Scientist: The target is a DUF4258 domain-containing protein from Archaea.

Target sequence: MEIIYDSHASGRLAERADQLGISIDDALGRVKETLLLGNVSKSKRSRRNLVYCKYFHDNTSFFVVCKRRGRRILIKTVIIKEGRE

Starting antibody Fv: VH: DVQLQESGPSLVKPSQTLSLTCSVTGDSVSKSLWSWIRKFPGNRLEYMGFVNTGDQKEYNPSLKSRISITRDTSKNQYYLDLNSVTTEDTATYYCANLQYGYWGQGTLVTVSA VL: DIVLTQSPATLSVTPGNSVSLSCRASQSDWNLFHWYQQKSHESPRLLIKYGSVRQSGIPSRFSGSGSGTDFTLSINSVETEDFGMYFCQQLDLDGFTFGGGTKLEIK

This is the structural model for those sequences.
Amino acid sequence: MEIIYDSHASGRLAERADQLGISIDDALGRVKETLLLGNVSKSKRSRRNLVYCKYFHDNTSFFVVCKRRGRRILIKTVIIKEGRE
Amino acid sequence: DVQLQESGPSLVKPSQTLSLTCSVTGDSVSKSLWSWIRKFPGNRLEYMGFVNTGDQKEYNPSLKSRISITRDTSKNQYYLDLNSVTTEDTATYYCANLQYGYWGQGTLVTVSA
Amino acid sequence: DIVLTQSPATLSVTPGNSVSLSCRASQSDWNLFHWYQQKSHESPRLLIKYGSVRQSGIPSRFSGSGSGTDFTLSINSVETEDFGMYFCQQLDLDGFTFGGGTKLEIK
């Protein structure tokens, strides 16, 4: 399987992770874990996009907005929120 | 301060169903992903499956025809049923929350005539 | 099917020396690697997530590295409490897999 980030998504992920004290290696791992183990739904903003959501032990939730084409996943954005959603 | 505790029989006869319970304290069974893992004699670990927050189940393909994982949110428990056991199912069975790295103490189940 | 091969099967070391444990996957698909320690009569303990992210409460002498199909757990200056079994685990879209383990024992 191949994960591809939208042109600005990885930079925004790194910036948000840093603001929350989460290292980039940890944040990238959590994105993958969210895609593998998270709950999936269709995006309310775009029916072509999926949203994977997973809660983590430091009281943060990851929302990975993506498109899936076979074994390729195109990451549109990653949203990190404090609290369980 | 999440704690997991396995309970169930220590001896099961071949062809029967192995049924185990995991009791969870310190977290809600409905709000996390919960797994079963077993350790064979000789120290090999096998991941058996999980139930997630949406009550979705994923099973190891090698067990898919024989395994069921369910939960009861009112008792804060989740369960393993393994059908048609043989002596090769003799193992220590663990319940676990792999998101946080919490495991139960494990329970040895011997399958013997 | 993905196979995780851990090597060596047994590693004898004198406390104070450093060691490296290897875990290799049969395929280089996108995946997540974790490292666990299991001491005698204890439950497995998660040491490292995502190949390199040390978990809270794990001593800094433990570190993980690697990518693709090759991952290494390093223990600098082994202490007597470190002896036991070490397992790698892979998670991908095709399933969950544990390695066969490496036994770390006193030389």
């Amino acid at each position: 399987m191949e994960i591809i980030y939208d042109s600005h998504a990885s930079g925004r992920l790194a910036e948000r992770a840093d603001q929350l004290g989460i290292s980039i290696d940890d944040a990238l791992g959590r994105v993958k874990e969210t895609l593998l183990l998270g709950n999936v739904s269709k995006s309310k903003r775009s029916r072509r996009n999926l949203v994977y959501c997973k809660y983590f032990h430091d009281n943060t939730s990851f929302f990975v907005v993506c498109k899936r084409r076979g074994r390729r996943i195109l990451i549109k954005t990653v949203i990190i929120k404090e609290g369980r959603e | 301060d999440v704690q997991l505790q396995e309970s169930g029989p220590s001896l099961v006869k071949p062809s029967q169903t192995l049924s185990l319970t995991c009791s969870v304290t310190g977290d809600s069974v409905s709000k996390s992903l919960w797994s079963w893992i077993r350790k064979f004699p000789g120290n090999r670990l096998e991941y058996m499956g999980f139930v997630n927050t949406g009550d979705q189940k994923e099973y190891n393909p090698s067990l898919k025809s024989r395994i069921s994982i369910t939960r009861d949110t009112s008792k804060n428990q989740y369960y393993l049923d393994l059908n048609s056991v043989t002596t090769e199912d003799t193992a220590t069975y663990y319940c676990a929350n792999l998101q946080y790295g919490y495991w139960g103490q494990g329970t040895l189940v011997t399958v013997s005539a | 099917d993905i196979v995780l091969t851990q090597s060596p099967a047994t590693l004898s070391v004198t406390p104070g020396n450093s060691v490296s444990l290897s875990c290799r996957a049969s395929q280089s698909d996108w995946n997540l690697f974790h490292w666990y320690q299991q001491k005698s009569h204890e439950s497995p303990r998660l040491l490292i997530k995502y190949g390199s992210v040390r978990q809270s409460g794990i001593p800094s002498r433990f570190s993980g590295s690697g990518s693709g199909t090759d991952f290494t757990l390093s223990i600098n200056s082994v202490e007597t409490e470190d002896f036991g079994m070490y397992f790698c685990q892979q998670l991908d879209l095709d399933g969950f897999t544990f390695g066969g383990g490496t036994k770390l024992e006193i030389k």

Colleague: All structures and binding effects here are model predictions, so experiments might show otherwise.

Scientist: Numbering each chain sequentially, with H: for heavy, L: for light and target residues unprefixed, what happens with H:Lys31→Tyr, L:Asp29→Leu, L:Ser52→Arg and L:Leu93→Gln?

Colleague: This candidate is predicted to be neutral, so the starting design stays. In CDR-H1, H:Tyr31 still touches Arg84 but loses the backbone hydrogen bond. L:Leu29 gives up a salt bridge to Arg71, and L:Gln93 loses packing on Met1 and Leu36. L:Arg52 settles against Asp25, perhaps compensating.

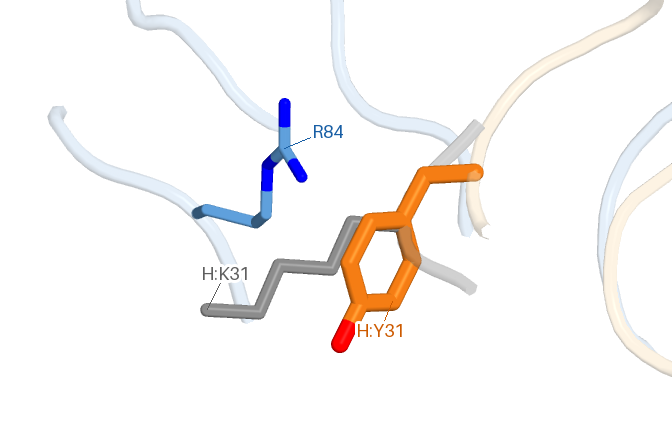
H:Lys31→Tyr beside Arg84, with the old side chain gray, the new one orange and target residues blue. Each close-up shows one of several predicted models, with close polar atoms joined by dashes; the discussion ignores those that don't recur across predictions.

Scientist: What about L:Leu32→Gly?

Colleague: It is far less likely to bind, by the model. This CDR-L1 leucine rests against Lys32 and Leu36 on a target helix. Glycine removes that nonpolar surface, but the candidate's placement is too uncertain to say what contacts remain.

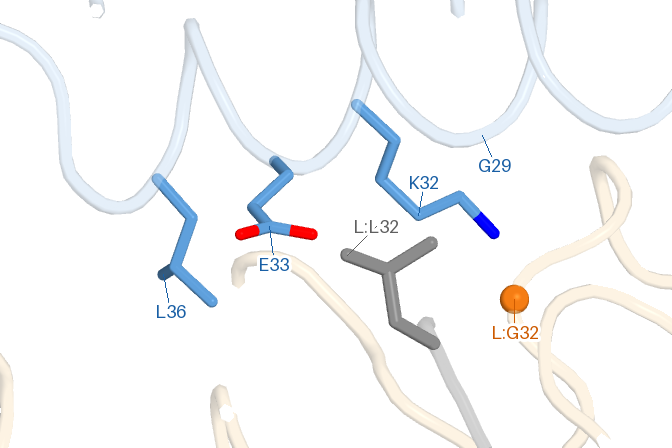
L:Leu32→Gly with Gly29, Lys32, Glu33 and Leu36.

Scientist: And H:Gln99→Asp, in CDR-H3?

Colleague: That is predicted to be strongly beneficial and becomes the best design so far. Glutamine only leans on Lys54, whereas aspartate forms a salt bridge with it, apparently outweighing repulsion from nearby Glu33. CDR-H2 also gains hydrogen bonds to Gly38 and Asn39.

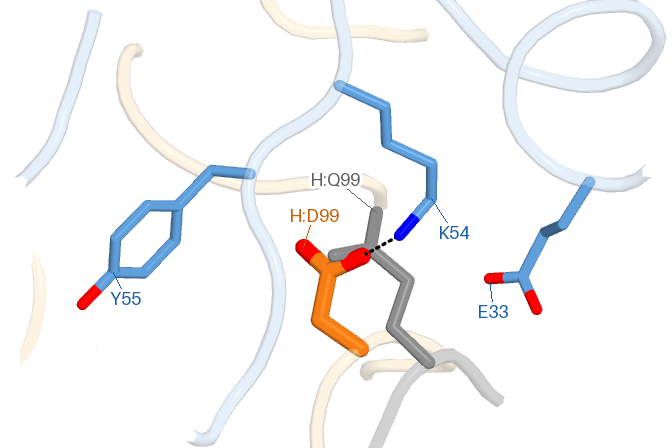
H:Gln99→Asp with Glu33, Lys54 and Tyr55.

Scientist: Building on that, how does L:Leu93→Val fare?

Colleague: The predicted effect is neutral, and it isn't kept. Valine covers Met1 and Leu36 as leucine does, so a smaller hydrophobic side chain seems sufficient at this CDR-L3 position.

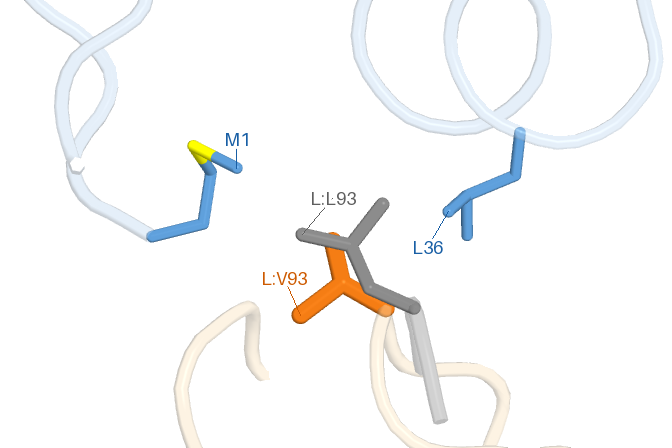
L:Leu93→Val with Met1 and Leu36.

Scientist: Suppose we combine H:Phe50→Val, H:Thr53→Asp, L:Val53→Gly and L:Asp92→Phe.

Colleague: The combination is computed to be strongly unfavorable. In CDR-H2, H:Val50 hardly reaches Leu37, which phenylalanine covers, and H:Asp53 still hydrogen-bonds to Asn39, though no longer through its backbone. L:Gly53 loses contact with Asp26, while position L:92 only grazes Leu36 either way. Lost packing may matter, but no substitution is isolated.

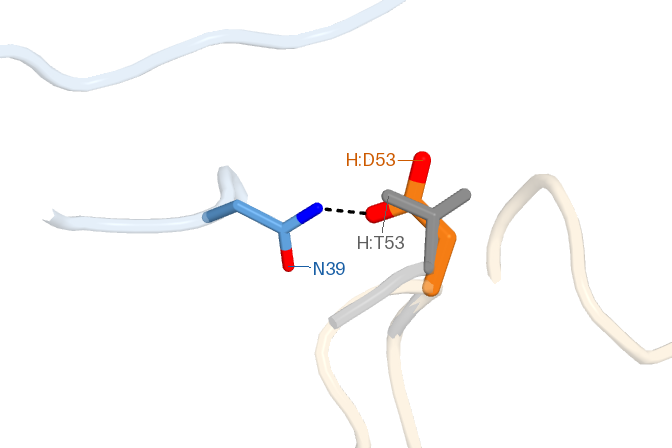
H:Thr53→Asp beside Asn39.

Scientist: What about H:Ser32→Gly, H:Leu33→Val, L:Leu91→Ile and L:Phe96→Lys?

Colleague: Together they are predicted to be deleterious. H:Val33 and L:Ile91 preserve packing on Leu37 and Leu36 respectively, and H:Gly32 loses only a glancing contact with Arg84. However, L:Lys96 in CDR-L3 replaces a ring lying against Leu37 with a charged chain that scarcely meets it. That mismatch could contribute, as could the loss of CDR-H2 hydrogen bonds to Asn39.

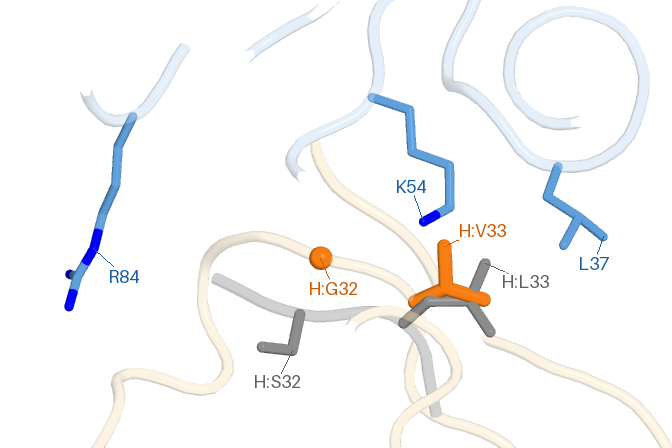
H:Leu33→Val and H:Ser32→Gly with Leu37, Lys54 and Arg84.

Scientist: How does L:Leu32→Gly do now that H:Asp99 is present?

Colleague: It is computed to be unfavorable against the best design so far. Leucine here lies against Gly29 and Lys32, while glycine only brushes Lys32. Neighboring L:Trp30 also loses its contact with Ile3 and hydrogen bond to Lys32, suggesting that the leucine helps seat the loop.

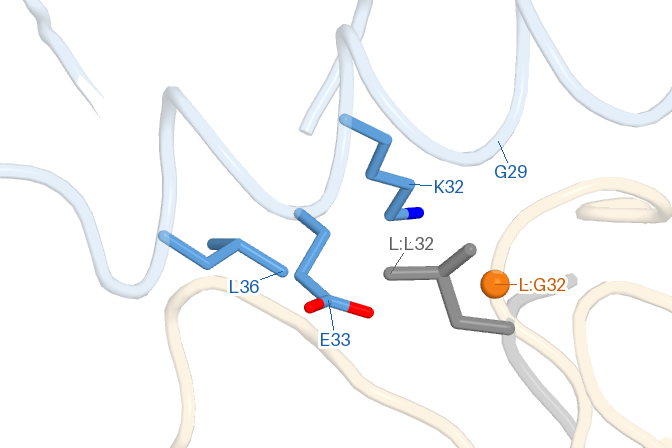
L:Leu32→Gly with Gly29, Lys32, Glu33 and Leu36.

Scientist: And L:Tyr50→Ile, in CDR-L2?

Colleague: That candidate is less likely to bind, by the model. Tyrosine spreads across Asp26, Gly29, Arg30 and Glu33 and hydrogen-bonds to Glu33. Isoleucine retains only the Gly29 contact, probably because it lacks both the broad ring and the hydroxyl.

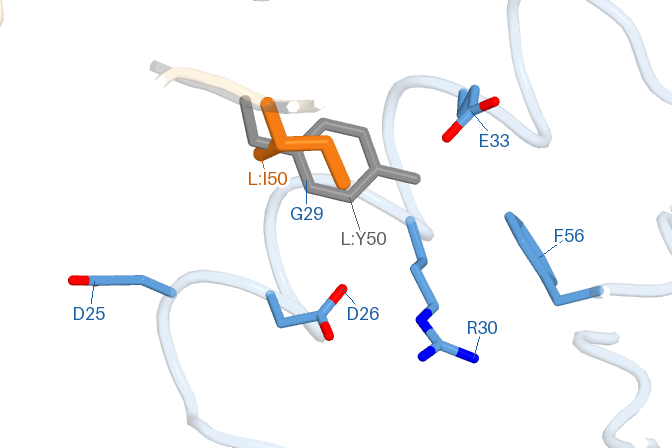
L:Tyr50→Ile with Asp26, Gly29, Arg30 and Glu33.

Scientist: What does H:Asn52→Ile do?

Colleague: It is predicted to be strongly deleterious. This CDR-H2 asparagine hydrogen-bonds to Asn39 and the backbone of Leu37 and Gly38. Isoleucine merely packs against Leu37, and neighboring H:Thr53 loses its bonds to Asn39 too. A branched, nonpolar side chain seems to disrupt this polar network.

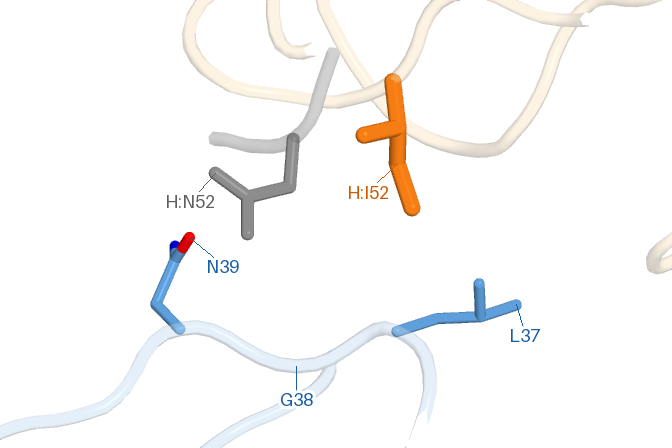
H:Asn52→Ile with Leu37, Gly38 and Asn39.

Scientist: Consider H:Lys31→Arg, H:Leu33→Val, H:Gly54→Asp and L:Trp30→Asp.

Colleague: This set is computed to be favorable and becomes the best design so far. In CDR-L1, L:Asp30 gives up tryptophan's packing on Lys32, Leu35, Leu36 and Ile73, but hydrogen-bonds to the backbone of both Met1 and Ile3. H:Asp54 adds packing on Asn39, H:Val33 stays against Leu37, and H:Arg31 keeps its backbone bond to Arg84 despite their like charges. The new contacts may outweigh the lost bulk, though the credit can't be divided.

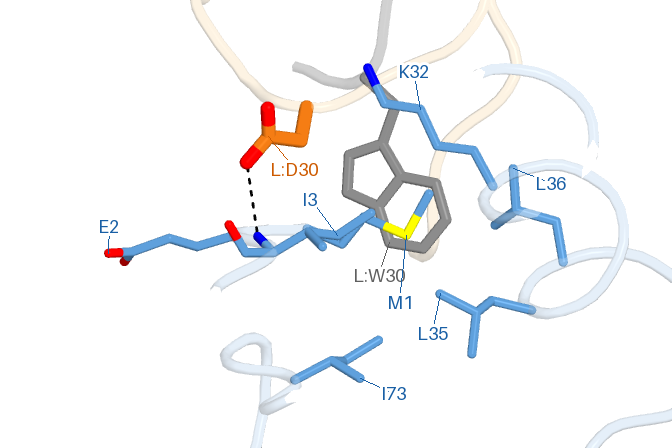
L:Trp30→Asp with Met1, Ile3, Lys32, Leu35, Leu36 and Ile73.

Scientist: From there, what about L:Asp94→Glu?

Colleague: By the model, it is about as likely to bind, so it isn't adopted. Either acid at this CDR-L3 position forms a salt bridge with Arg71, and glutamate's added packing brings no evident benefit.

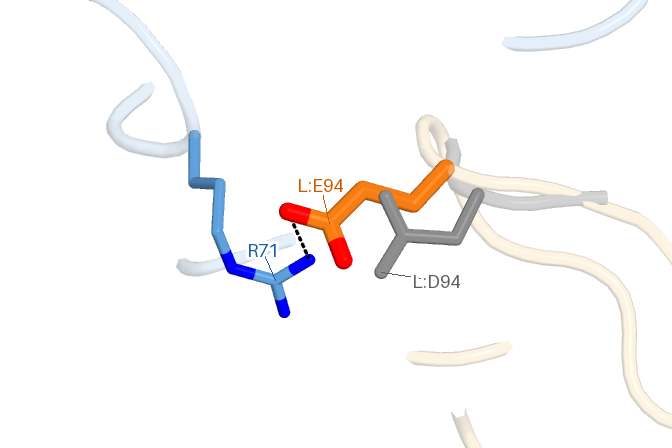
L:Asp94→Glu beside Arg71.

Scientist: How about H:Arg31→Thr, L:Asp92→Pro and L:Leu93→Phe?

Colleague: The prediction is that they are jointly deleterious. H:Thr31 adds a hydrogen bond to Arg84, but CDR-L3 loses contacts. L:Pro92 lacks aspartate's bond to the Met1 backbone and salt bridge to Arg71. L:Phe93 only skims Leu36, whereas leucine nestles among Met1, Leu36, Arg68 and Arg71. A rigid proline beside a bulky ring may fit poorly.

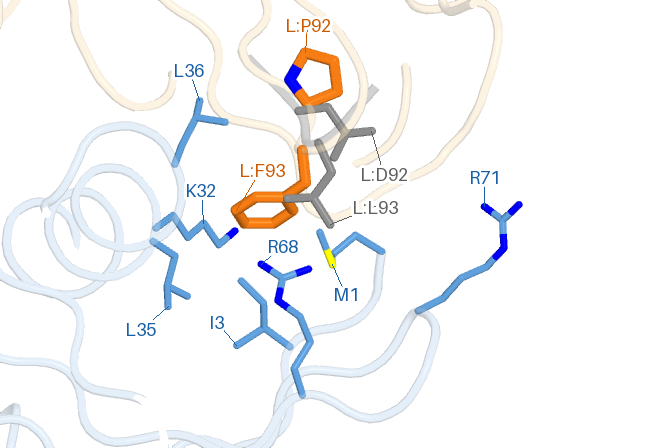
L:Leu93→Phe and L:Asp92→Pro with Met1, Leu36, Arg68 and Arg71.

Scientist: And H:Gln56→Arg, L:Asp92→Gly and L:Asp94→Glu?

Colleague: This candidate is more likely to bind, by the model, and becomes the best design so far. In CDR-H2, H:Arg56 trades glutamine's bond to the Val40 backbone for bonds to the backbone of Leu36 and Gly38, where a helix ends and exposed carbonyls could suit arginine. L:Gly92 gives up the Met1 and Arg71 interactions, while L:Glu94 keeps its salt bridge. Since that glutamate is predicted to be neutral alone, the gain probably involves arginine, glycine or both.

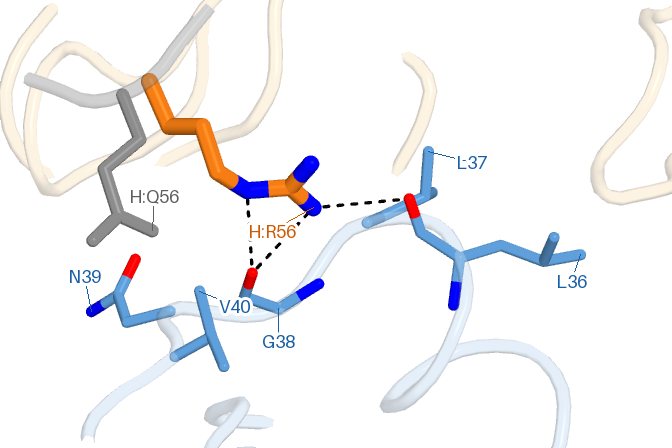
H:Gln56→Arg with Leu36, Gly38 and Val40.

Scientist: On that background, what comes of L:Asp29→Glu, L:Asp30→Glu, L:Tyr50→Asp and L:Ser52→Phe?

Colleague: They are computed to be strongly unfavorable. L:Glu29 keeps the Arg71 salt bridge and adds a bond to Met1, but L:Glu30 loses hydrogen bonds to Ile3 and Lys32. L:Phe52 trades a hydrogen bond with Asp25 for packing. L:Asp50 abandons tyrosine's broad contact and brings negative charge to an acidic helix face, a plausible contributor given the isoleucine result.

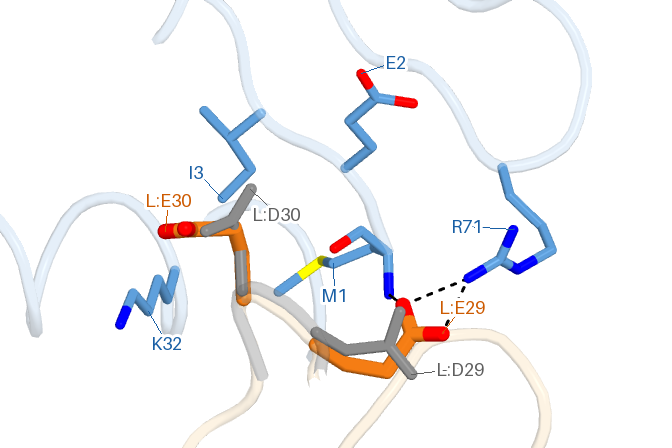
L:Asp30→Glu and L:Asp29→Glu with Met1, Ile3, Lys32 and Arg71.

Scientist: What about H:Arg31→Trp, H:Asp99→Asn and L:Leu91→Ile?

Colleague: Binding is far less likely, by the model. H:Asn99 reduces the Lys54 salt bridge to a hydrogen bond, H:Trp31 loses the backbone bond to Arg84, and position L:91 makes little contact either way. CDR-H2 also sheds hydrogen bonds. The result fits a need for charge at H:99 without isolating it.

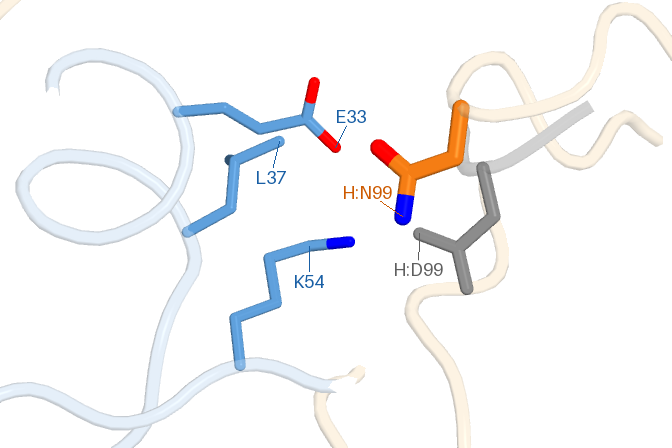
H:Asp99→Asn with Glu33, Leu37 and Lys54.

Scientist: Suppose we make H:Asn52→Ser, H:Leu98→Tyr and H:Tyr100→His.

Colleague: That is predicted to be neutral and isn't carried forward. In CDR-H3, H:Tyr98 and H:His100 maintain contact with Leu37 and His57 respectively. H:Ser52 loses asparagine's hydrogen bonds, so the contacts don't explain the tie. Perhaps small, polar serine is accommodated where isoleucine isn't.

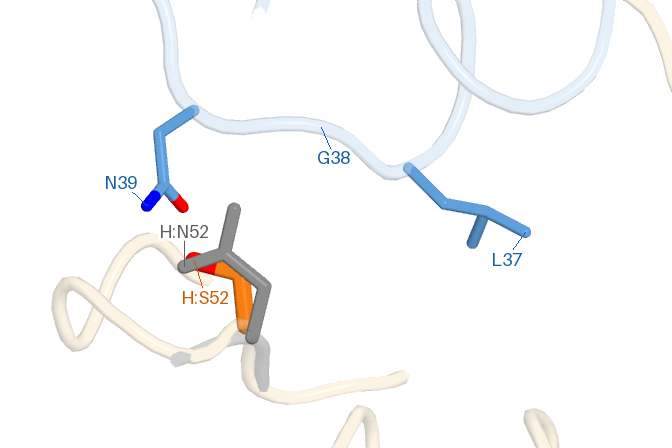
H:Asn52→Ser with Leu37, Gly38 and Asn39.

Scientist: And H:Arg31→Gln, H:Val33→Gln, H:Asp54→Ser and L:Asp29→Ser?

Colleague: These are also predicted to be neutral, and aren't kept. H:Gln31 removes the like-charge pairing with Arg84 and adds a hydrogen bond. H:Gln33 shifts from Leu37 to Lys54, H:Ser54 keeps a reduced hold on Asn39, and L:Ser29 loses the Arg71 salt bridge. Gains and losses may cancel.

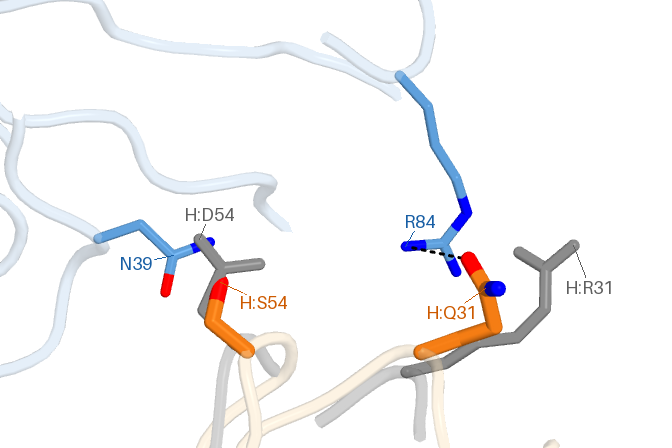
H:Asp54→Ser and H:Arg31→Gln with Asn39 and Arg84.

Scientist: Which design is best overall?

Colleague: The one carrying H:Lys31→Arg, H:Leu33→Val, H:Gly54→Asp, H:Gln56→Arg, H:Gln99→Asp, L:Trp30→Asp, L:Asp92→Gly and L:Asp94→Glu. By the model, it is far more likely to bind than the starting design, and its interface is confidently predicted.

Its sequence is: VH: DVQLQESGPSLVKPSQTLSLTCSVTGDSVSRSVWSWIRKFPGNRLEYMGFVNTDDRKEYNPSLKSRISITRDTSKNQYYLDLNSVTTEDTATYYCANLDYGYWGQGTLVTVSA VL: DIVLTQSPATLSVTPGNSVSLSCRASQSDDNLFHWYQQKSHESPRLLIKYGSVRQSGIPSRFSGSGSGTDFTLSINSVETEDFGMYFCQQLGLEGFTFGGGTKLEIK

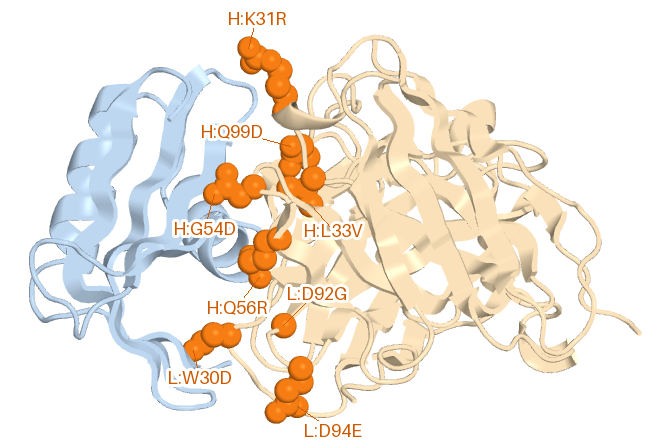
The final complex, with the target pale blue, the binder pale orange and side chains that differ from the start as orange spheres.

Scientist: So what does this target want from a binder?

Colleague: The predictions most clearly favor aspartate at H:99 facing Lys54, leucine's bulk at L:32 and tyrosine at L:50 against the helix bearing Gly29 and Glu33, and a compact polar residue at H:52 beside Asn39.

Evidence from combined substitutions is weaker, but favors rings at H:50 and L:96 over Leu37, and L:Asp30 and H:Arg56 bonding to the target backbone. L:93 takes leucine or valine, and L:94 either acid opposite Arg71, while the salt bridge from L:29 looks dispensable.

The predictions argue against glycine at L:32, losing the ring at L:50 and isoleucine at H:52, and more tentatively against removing the charge at H:99 or crowding L:92 and L:93 with rigid or bulky residues.